The target is a DUF402 domain-containing protein from Paenibacillus.

Target sequence: MKQKIANRPHWSRIVQKRYYQRNVNDDVFEGYVSFLCLDKVREPLFVQYAEERICIAADGYTWLMLFPANRHHSITVMLDTQDQVLQWYFDIIKHMELNDEGVPVIHDLYLDLVLLPGGSYHILDEEELQEALDNGTIGTEDYEMAVQELESVRQSIENGNNPYVLHVQKYVELLRECRSI

Starting nanobody, numbered sequentially along its chain: QVQLVESGGGLVQAGDSLRLACAASGITSSLPAMGWFRQAPGKEREYIARIYTSDGSTYYADSVKGRYTISRDNAKNTAYLQMNSLKPEDTANYYCAALEDYLYKDQESFYDYWGQGTQVTVSS

Computed backbone of the complex, before any changes:
Amino acid sequence: MKQKIANRPHWSRIVQKRYYQRNVNDDVFEGYVSFLCLDKVREPLFVQYAEERICIAADGYTWLMLFPANRHHSITVMLDTQDQVLQWYFDIIKHMELNDEGVPVIHDLYLDLVLLPGGSYHILDEEELQEALDNGTIGTEDYEMAVQELESVRQSIENGNNPYVLHVQKYVELLRECRSI
Amino acid sequence: QVQLVESGGGLVQAGDSLRLACAASGITSSLPAMGWFRQAPGKEREYIARIYTSDGSTYYADSVKGRYTISRDNAKNTAYLQMNSLKPEDTANYYCAALEDYLYKDQESFYDYWGQGTQVTVSS
Repeated sequence: MKQKIANRPHWSRIVQKRYYQRNVNDDVFEGYVSFLCLDKVREPLFVQYAEERICIAADGYTWLMLFPANRHHSITVMLDTQDQVLQWYFDIIKHMELNDEGVPVIHDLYLDLVLLPGGSYHILDEEELQEALDNGTIGTEDYEMAVQELESVRQSIENGNNPYVLHVQKYVELLRECRSI
Repeated sequence: QVQLVESGGGLVQAGDSLRLACAASGITSSLPAMGWFRQAPGKEREYIARIYTSDGSTYYADSVKGRYTISRDNAKNTAYLQMNSLKPEDTANYYCAALEDYLYKDQESFYDYWGQGTQVTVSS
């Protein structure tokens, strides 16, 4: 099962970074908010969605991450140099835990959804989930939970009710406070 | 610094098999994935296969599914691509690549380390 660590300690593409983390318990969720400020990268990172190419990591970008406790999703919001949202990236996860340094670690269940600011979204890696089930890496319970959670996220986006999209500016303001210290 | 070196390319006839190897050196941390790409003359590079280090799970592009098999020897830090039933359309430079971190995964831009490539030419 794939693991992702919030501060990306092994990712050498990031030449210079700052990392901030806060506990939150507010009207949106309870858990952790993390900010990975990409002060200098070795080279920009682009991603392709159908006909659209987006730069998701470059000098001065920030990855704002939301880790709701006891939920089967986490969110990475990629911000440009003006703190404008480039995309919301939803990971479907088995669970989130803290490592020995207190940093969030997610255990990824392969399915992902990317929401773009214009309102279009893309579901990613359905083939990986099916392959993991077929080869016994995950059981049917994990498979069904991942599909169910993805559908719940998708419905919240289509209905305009996704709280992480609706309230993203709250956490952008928190980021600005962290940077000013 | 991680270096990837491909070997096993060459000239073969349609229907033949070849096995490519990619040896990784300079590893100071695990490489979560190793994969194979190919580029035919005048074409964009194609992502064709990948294997995860943690669980050995694989991906294959539709163009090679059923004919190619990727495997890995973790003790030797070497990935292999077994290519069977080769066709002239498989003629390309074949590149090994490796991920440093599980980001999005399966897109070319996420691969941090690249080999120099090995040529495979399939004559009719």

All structures and binding effects here are predictions, not measurements.

## Mutant 1

How does the starting nanobody, our first reference, respond to Tyr52→Trp + Phe110→Tyr?

Result: It is predicted to bind much worse, with no reliable pose. In the reference, Tyr52 (CDR2) hydrogen-bonds to target Glu128, and Phe110 (CDR3) rests against the target's hydrophobic Leu45, Val47 and Ile56. Either replacement could be responsible.

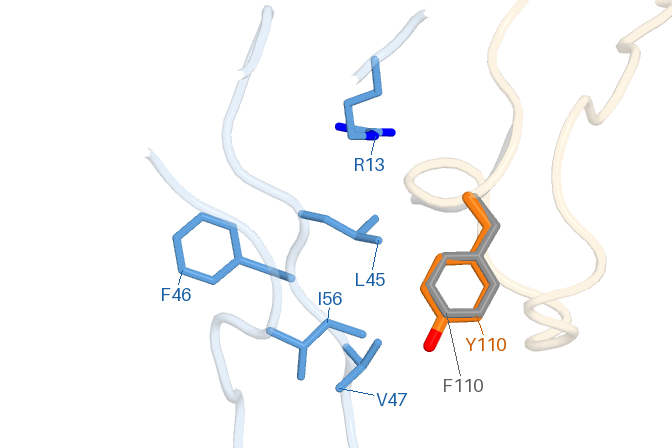
Phe110→Tyr near target Leu45, Val47 and Ile56, with the old side chain gray, the new orange and target residues blue. Only one of the repeated predictions is pictured each time, with dashes for its possible hydrogen bonds; only those that persist from model to model count as bonds in the text.

## Mutant 2

What does Leu103→Gly + Gln107→Met do in CDR3?

Result: Predicted binding is much worse, and the placement uncertain. Glycine has no side chain to replace leucine's contact with target Trp11, and methionine cannot reproduce glutamine's hydrogen bond to the target's Gln48 backbone.

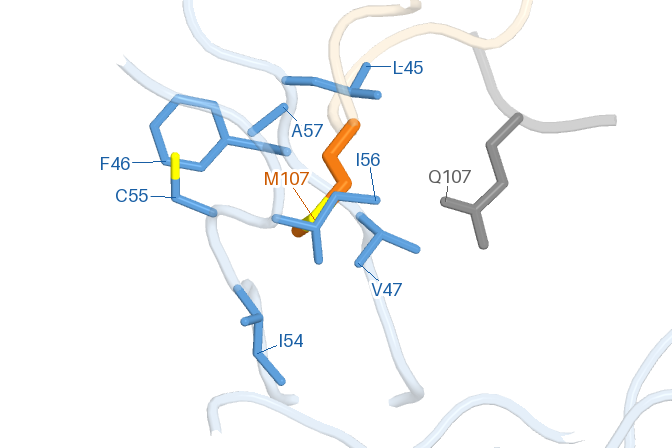
Gln107→Met, overlaid on the reference pose, near target Phe46, Val47 and Ile56.

## Mutant 3

What about Ser109→Pro in CDR3?

Result: This mutant is predicted to bind much worse and has no dependable pose. Serine hydrogen-bonds to target Arg13 and the target's Phe46 backbone. Proline lacks a hydrogen-bond donor and stiffens the loop, which may be costly in this sequence context.

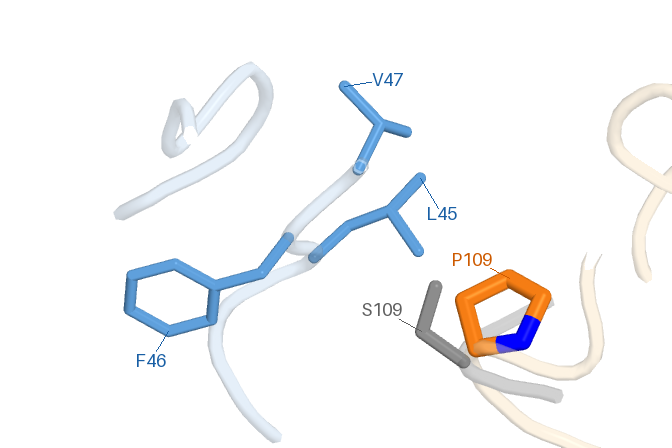
Ser109→Pro beside target Leu45, Phe46 and Val47.

## Mutant 4

How does Arg50→Lys + Leu103→Glu + Ser109→Trp fare?

Result: Much worse binding is predicted, without a trustworthy pose. Lysine shortens the CDR2 side chain that forms a salt bridge with target Glu128, glutamate puts charge where leucine met target Trp11, and tryptophan greatly enlarges position 109. Their effects cannot be separated.

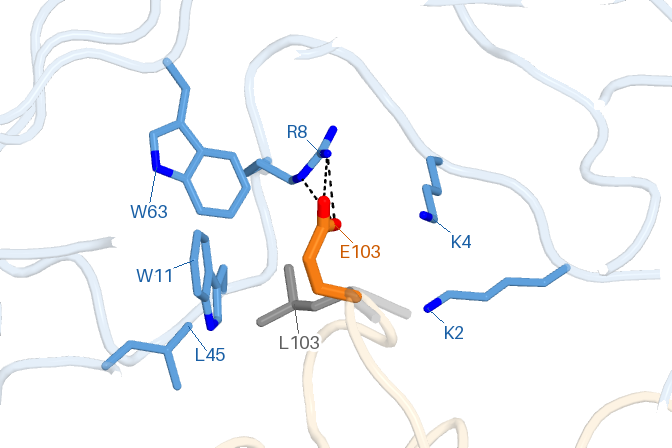
Leu103→Glu near target Arg8, Trp11 and Trp63.

## Mutant 5

What follows from Asp106→Ala in CDR3?

Result: The mutant is predicted to bind worse, and its position is unresolved. Asp106 lies near the target's similarly charged Glu128, so removing it might have relieved repulsion. The contacts do not explain the loss.

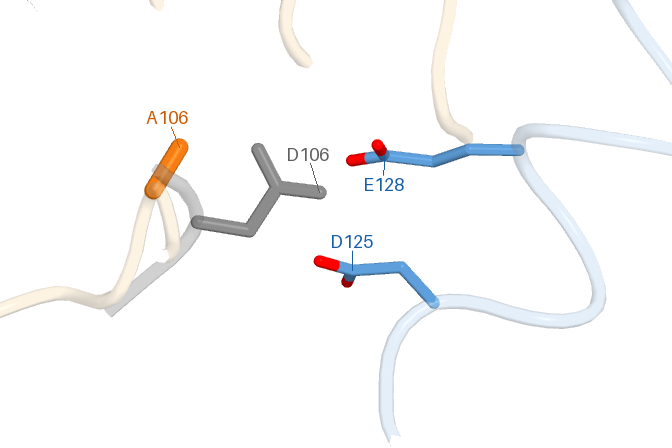
Asp106→Ala near target Asp125 and Glu128.

## Mutant 6

How does Ser54→Asp in CDR2 compare?

Result: It is predicted to bind better and becomes the reference. Serine had no consistent contact, whereas aspartate hydrogen-bonds to the target's Met1 backbone. Binder Tyr59 and Lys65 also gain contacts with the target's acidic helix, both reaching Glu131, so the benefit may be partly indirect.

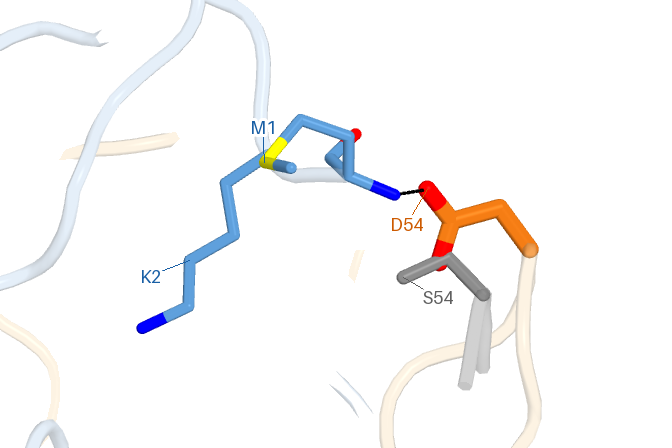
Ser54→Asp beside target Met1 and Lys2.

## Mutant 7

What happens with Asp55→Gly + Asp101→Trp + Phe110→Leu?

Result: Binding is predicted to be much worse, with no convincing pose. Asp55 only grazed the target. Tryptophan at CDR3 position 101 adds bulk beside target Arg8 and Trp11, while leucine offers less surface to the target's hydrophobic strand residues. Either might matter.

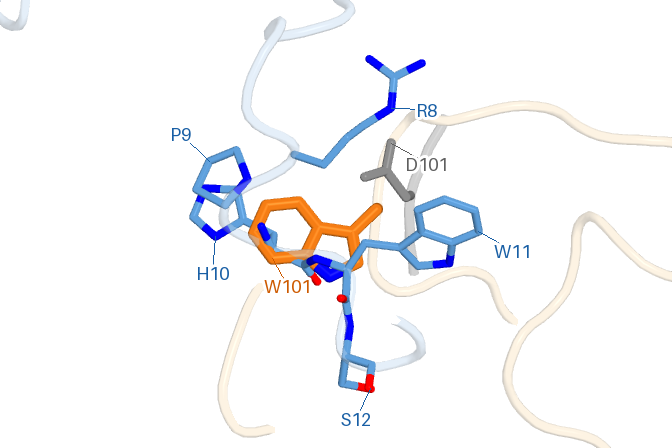
Asp101→Trp, overlaid on the reference pose, near target Arg8 and Trp11.

## Mutant 8

And Asp101→Thr?

Result: Better binding is predicted, making this the reference. Threonine keeps the contact with target Trp11 but loses the salt bridge to target Arg8, which therefore seems dispensable. Binder Asp106 no longer sits near target Asp125, possibly easing repulsion.

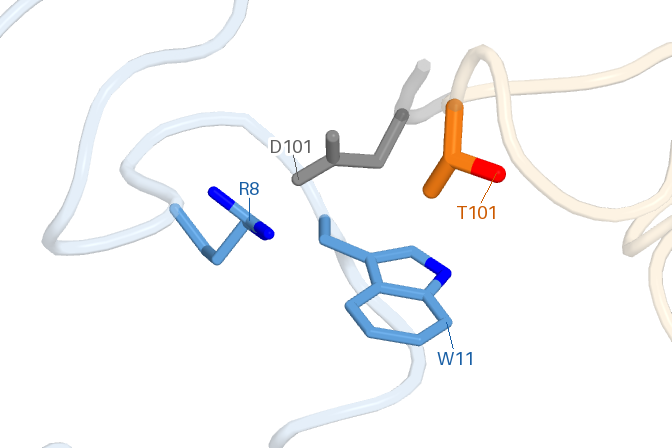
Asp101→Thr beside target Arg8 and Trp11.

## Mutant 9

What is the effect of Glu100→Leu + Ser109→Tyr in CDR3?

Result: The pair is predicted to bind much worse and cannot be placed reliably. Leucine cannot make glutamate's side-chain hydrogen bonds to target Ser12, and tyrosine may crowd the space beside target Arg13 and Phe46.

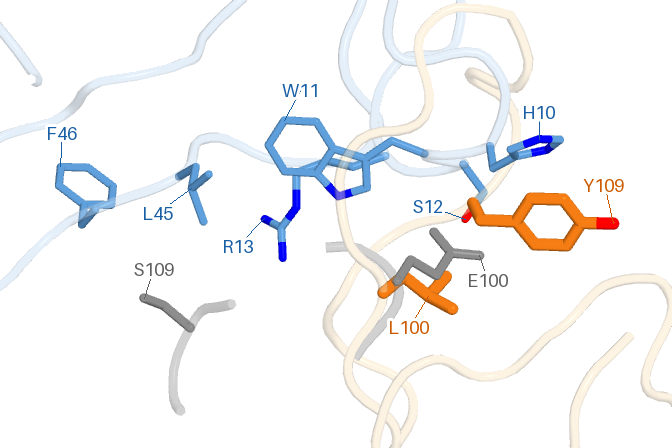
Ser109→Tyr + Glu100→Leu, overlaid on the reference pose, near target Ser12, Arg13 and Phe46.

## Mutant 10

Where does Pro32→Val + Thr101→Glu lead?

Result: This mutant is predicted to bind better and takes over as the reference. CDR1 position 32 makes no steady contact before or after, and Glu101 retains the contact with target Trp11. Binder Tyr102 gains a backbone hydrogen bond to target Lys4, suggesting that CDR3 settles differently. Neither replacement can be credited alone.

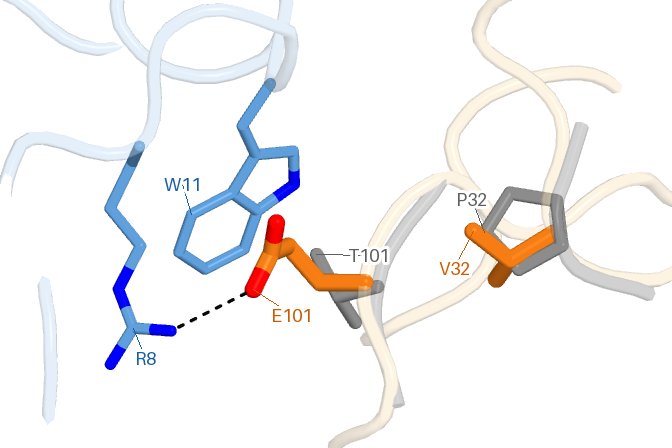
Thr101→Glu + Pro32→Val, shown with target Arg8 and Trp11.

## Mutant 11

How does CDR3 respond to Leu99→Ala + Lys105→Leu + Ser109→Pro?

Result: Predicted binding is better, and all three replacements enter the reference. Position 99 stays out of steady contact. Leu105 gives up lysine's salt bridges to target Asp125 and Glu128, while binder Arg50 gains one to target Glu127. Pro109 keeps the backbone hydrogen bond to target Arg13 but loses the one to target Phe46. Given mutant 3, proline's effect appears to depend on the surrounding sequence.

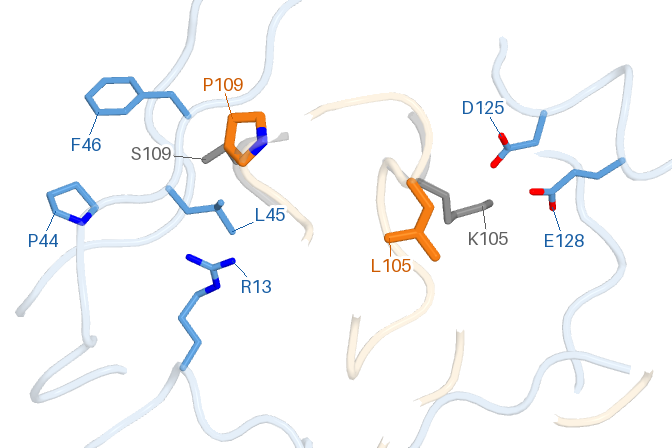
Ser109→Pro + Lys105→Leu near target Arg13, Phe46, Asp125 and Glu128.

## Mutant 12

What does Gln107→Val do?

Result: It is predicted to bind much worse. The short, nonpolar valine loses both the contact with target Gln48 and the hydrogen bond to its backbone, and binder Arg50 loses its bridge to target Glu127. Glutamine's amide probably helps anchor CDR3, consistent with mutant 2.

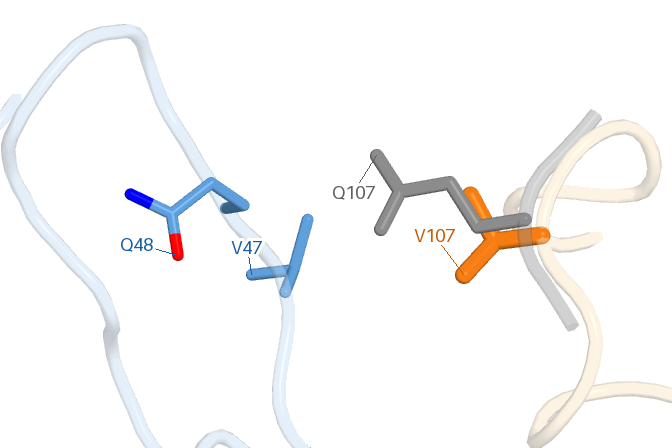
Gln107→Val beside target Val47 and Gln48.

## Mutant 13

What comes of Tyr52→Leu + Asp54→Leu + Tyr104→Trp?

Result: Worse binding is predicted. Leu52 loses the hydrogen bond to target Glu128, and Leu54, like aspartate, only brushes target Met1. In CDR3, Trp104 keeps tyrosine's contacts with target Val47, Tyr49, Tyr89 and Leu124, but not its hydrogen bonds to target Tyr49 and Gln87. The lost polar contacts may contribute.

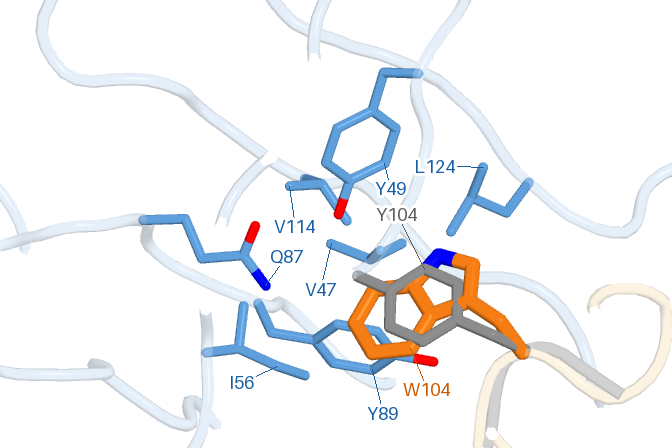
Tyr104→Trp among target Val47, Tyr49, Gln87 and Tyr89.

## Mutant 14

How does Glu101→Asn + Tyr104→Met compare?

Result: This pair is predicted to bind worse. Glu101 bridges to target Arg8 in the current reference, and asparagine substitutes a hydrogen bond. Methionine loses tyrosine's hydrogen bonds and its contact with target Tyr89. Since mutant 8 managed without that bridge, position 104 is the likelier cause, though unproven.

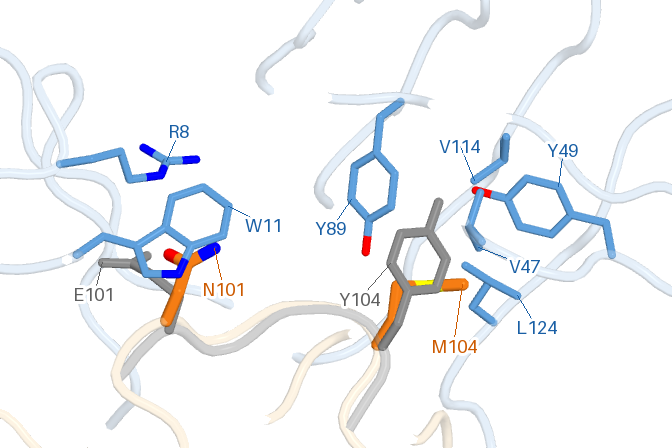
Tyr104→Met + Glu101→Asn near target Arg8, Trp11, Tyr49 and Tyr89.

## Mutant 15

What about Tyr104→His?

Result: Predicted binding is about the same, and the reference stays. Histidine drops the contacts with target Gln87, Tyr89 and Leu124, but still touches target Val47 and hydrogen-bonds to target Tyr49. A ring that preserves this bond may be enough.

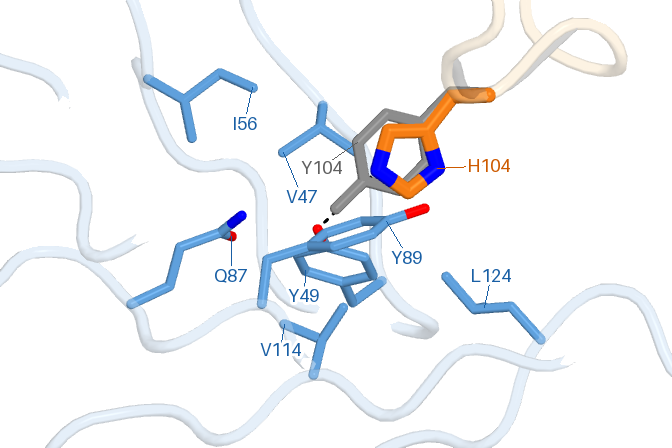
Tyr104→His near target Val47, Tyr49 and Gln87.

## Mutant 16

How does Asp54→Val + Tyr104→Pro + Tyr113→Ile fare?

Result: The mutant is predicted to bind much worse. Position 54 remains peripheral. Proline only skims target Tyr89 and Leu124, leaving tyrosine's pocket largely empty, and CDR3 Ile113 loses the hydrogen bond to target Ser12. Both losses plausibly contribute.

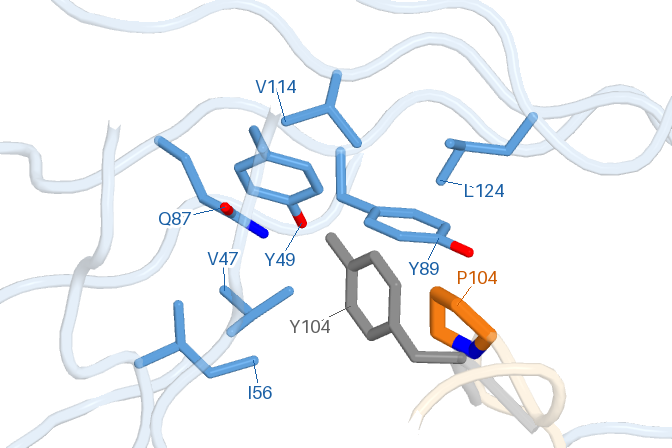
Tyr104→Pro near target Tyr49, Tyr89 and Leu124.

## Mutant 17

What does Phe110→Tyr do by itself?

Result: Binding is predicted to be worse. Tyrosine keeps the contacts with target Leu45, Phe46, Val47 and Ile56, and adds a hydrogen bond to the target's Phe46 backbone. Perhaps burying a hydroxyl in this hydrophobic patch costs more than the bond repays.

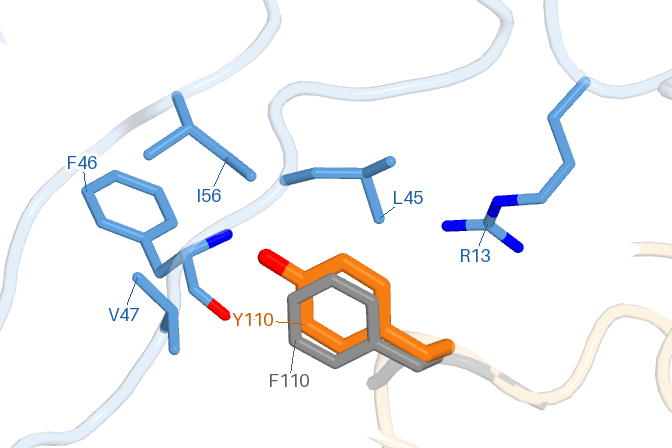
Phe110→Tyr against target Leu45, Phe46, Val47 and Ile56.

## Mutant 18

What happens with Tyr59→Thr + Tyr102→Ile + Tyr104→Glu?

Result: It is predicted to bind worse. The smaller Thr59 in CDR2 loses target Glu127 and Glu131, while Ile102 preserves the backbone bond to target Lys4. Glu104 trades its bond to target Tyr49 for one to target Tyr89 and approaches target Asp125, where like charges probably repel.

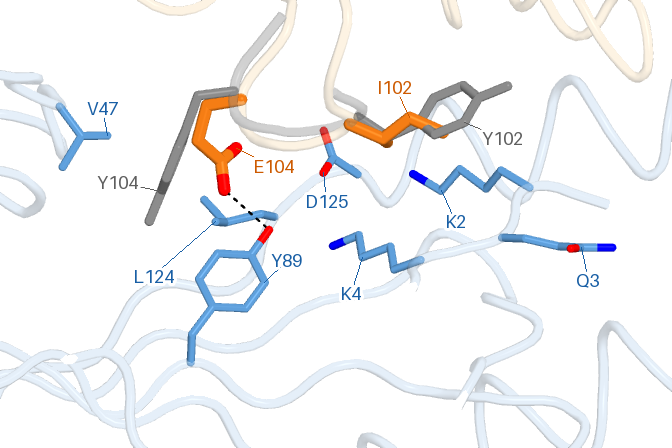
Tyr104→Glu + Tyr102→Ile near target Lys4, Val47, Tyr89 and Asp125.

## What the predictions favor

The best design is mutant 11, predicted to bind much better than the start. It carries Pro32→Val + Ser54→Asp + Leu99→Ala + Asp101→Glu + Lys105→Leu + Ser109→Pro.

Final sequence: QVQLVESGGGLVQAGDSLRLACAASGITSSLVAMGWFRQAPGKEREYIARIYTDDGSTYYADSVKGRYTISRDNAKNTAYLQMNSLKPEDTANYYCAAAEEYLYLDQEPFYDYWGQGTQVTVSS

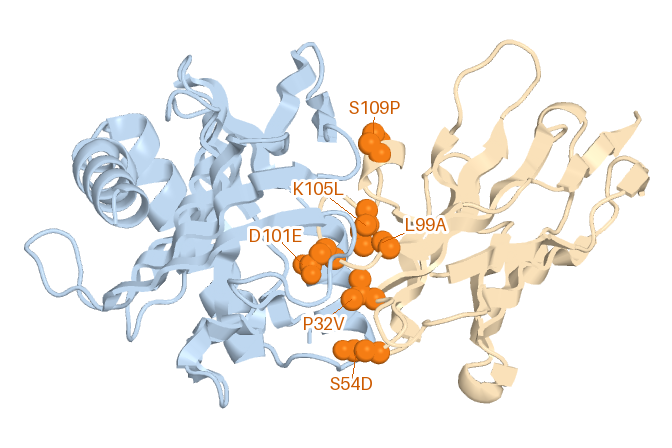
The final complex, with the target pale blue, the binder pale orange and side chains that differ from the start as orange spheres.

CDR3 carries most of the modelled interface. Against the target's strands, the predictions favor phenylalanine at 110, glutamine at 107, and tyrosine or histidine at 104, able to hydrogen-bond to target Tyr49. Binder Glu100, Asp112 and Tyr113 supply polar partners for the target's Trp11–Arg13 loop, and position 101 accepts threonine or glutamate. In CDR2, Arg50, Tyr52 and Tyr59 meet the target's acidic helix, and aspartate is preferred to serine at 54. Several of these contacts were never tested individually.

The predictions discourage valine at 107, tyrosine at 110 and alanine at 106. Bulky aromatics at 101 or 109, and side chains at 104 that lose the bond to target Tyr49, also look unfavorable, though they were tried only in combinations. Proline at 109 is favored only in the company of other replacements.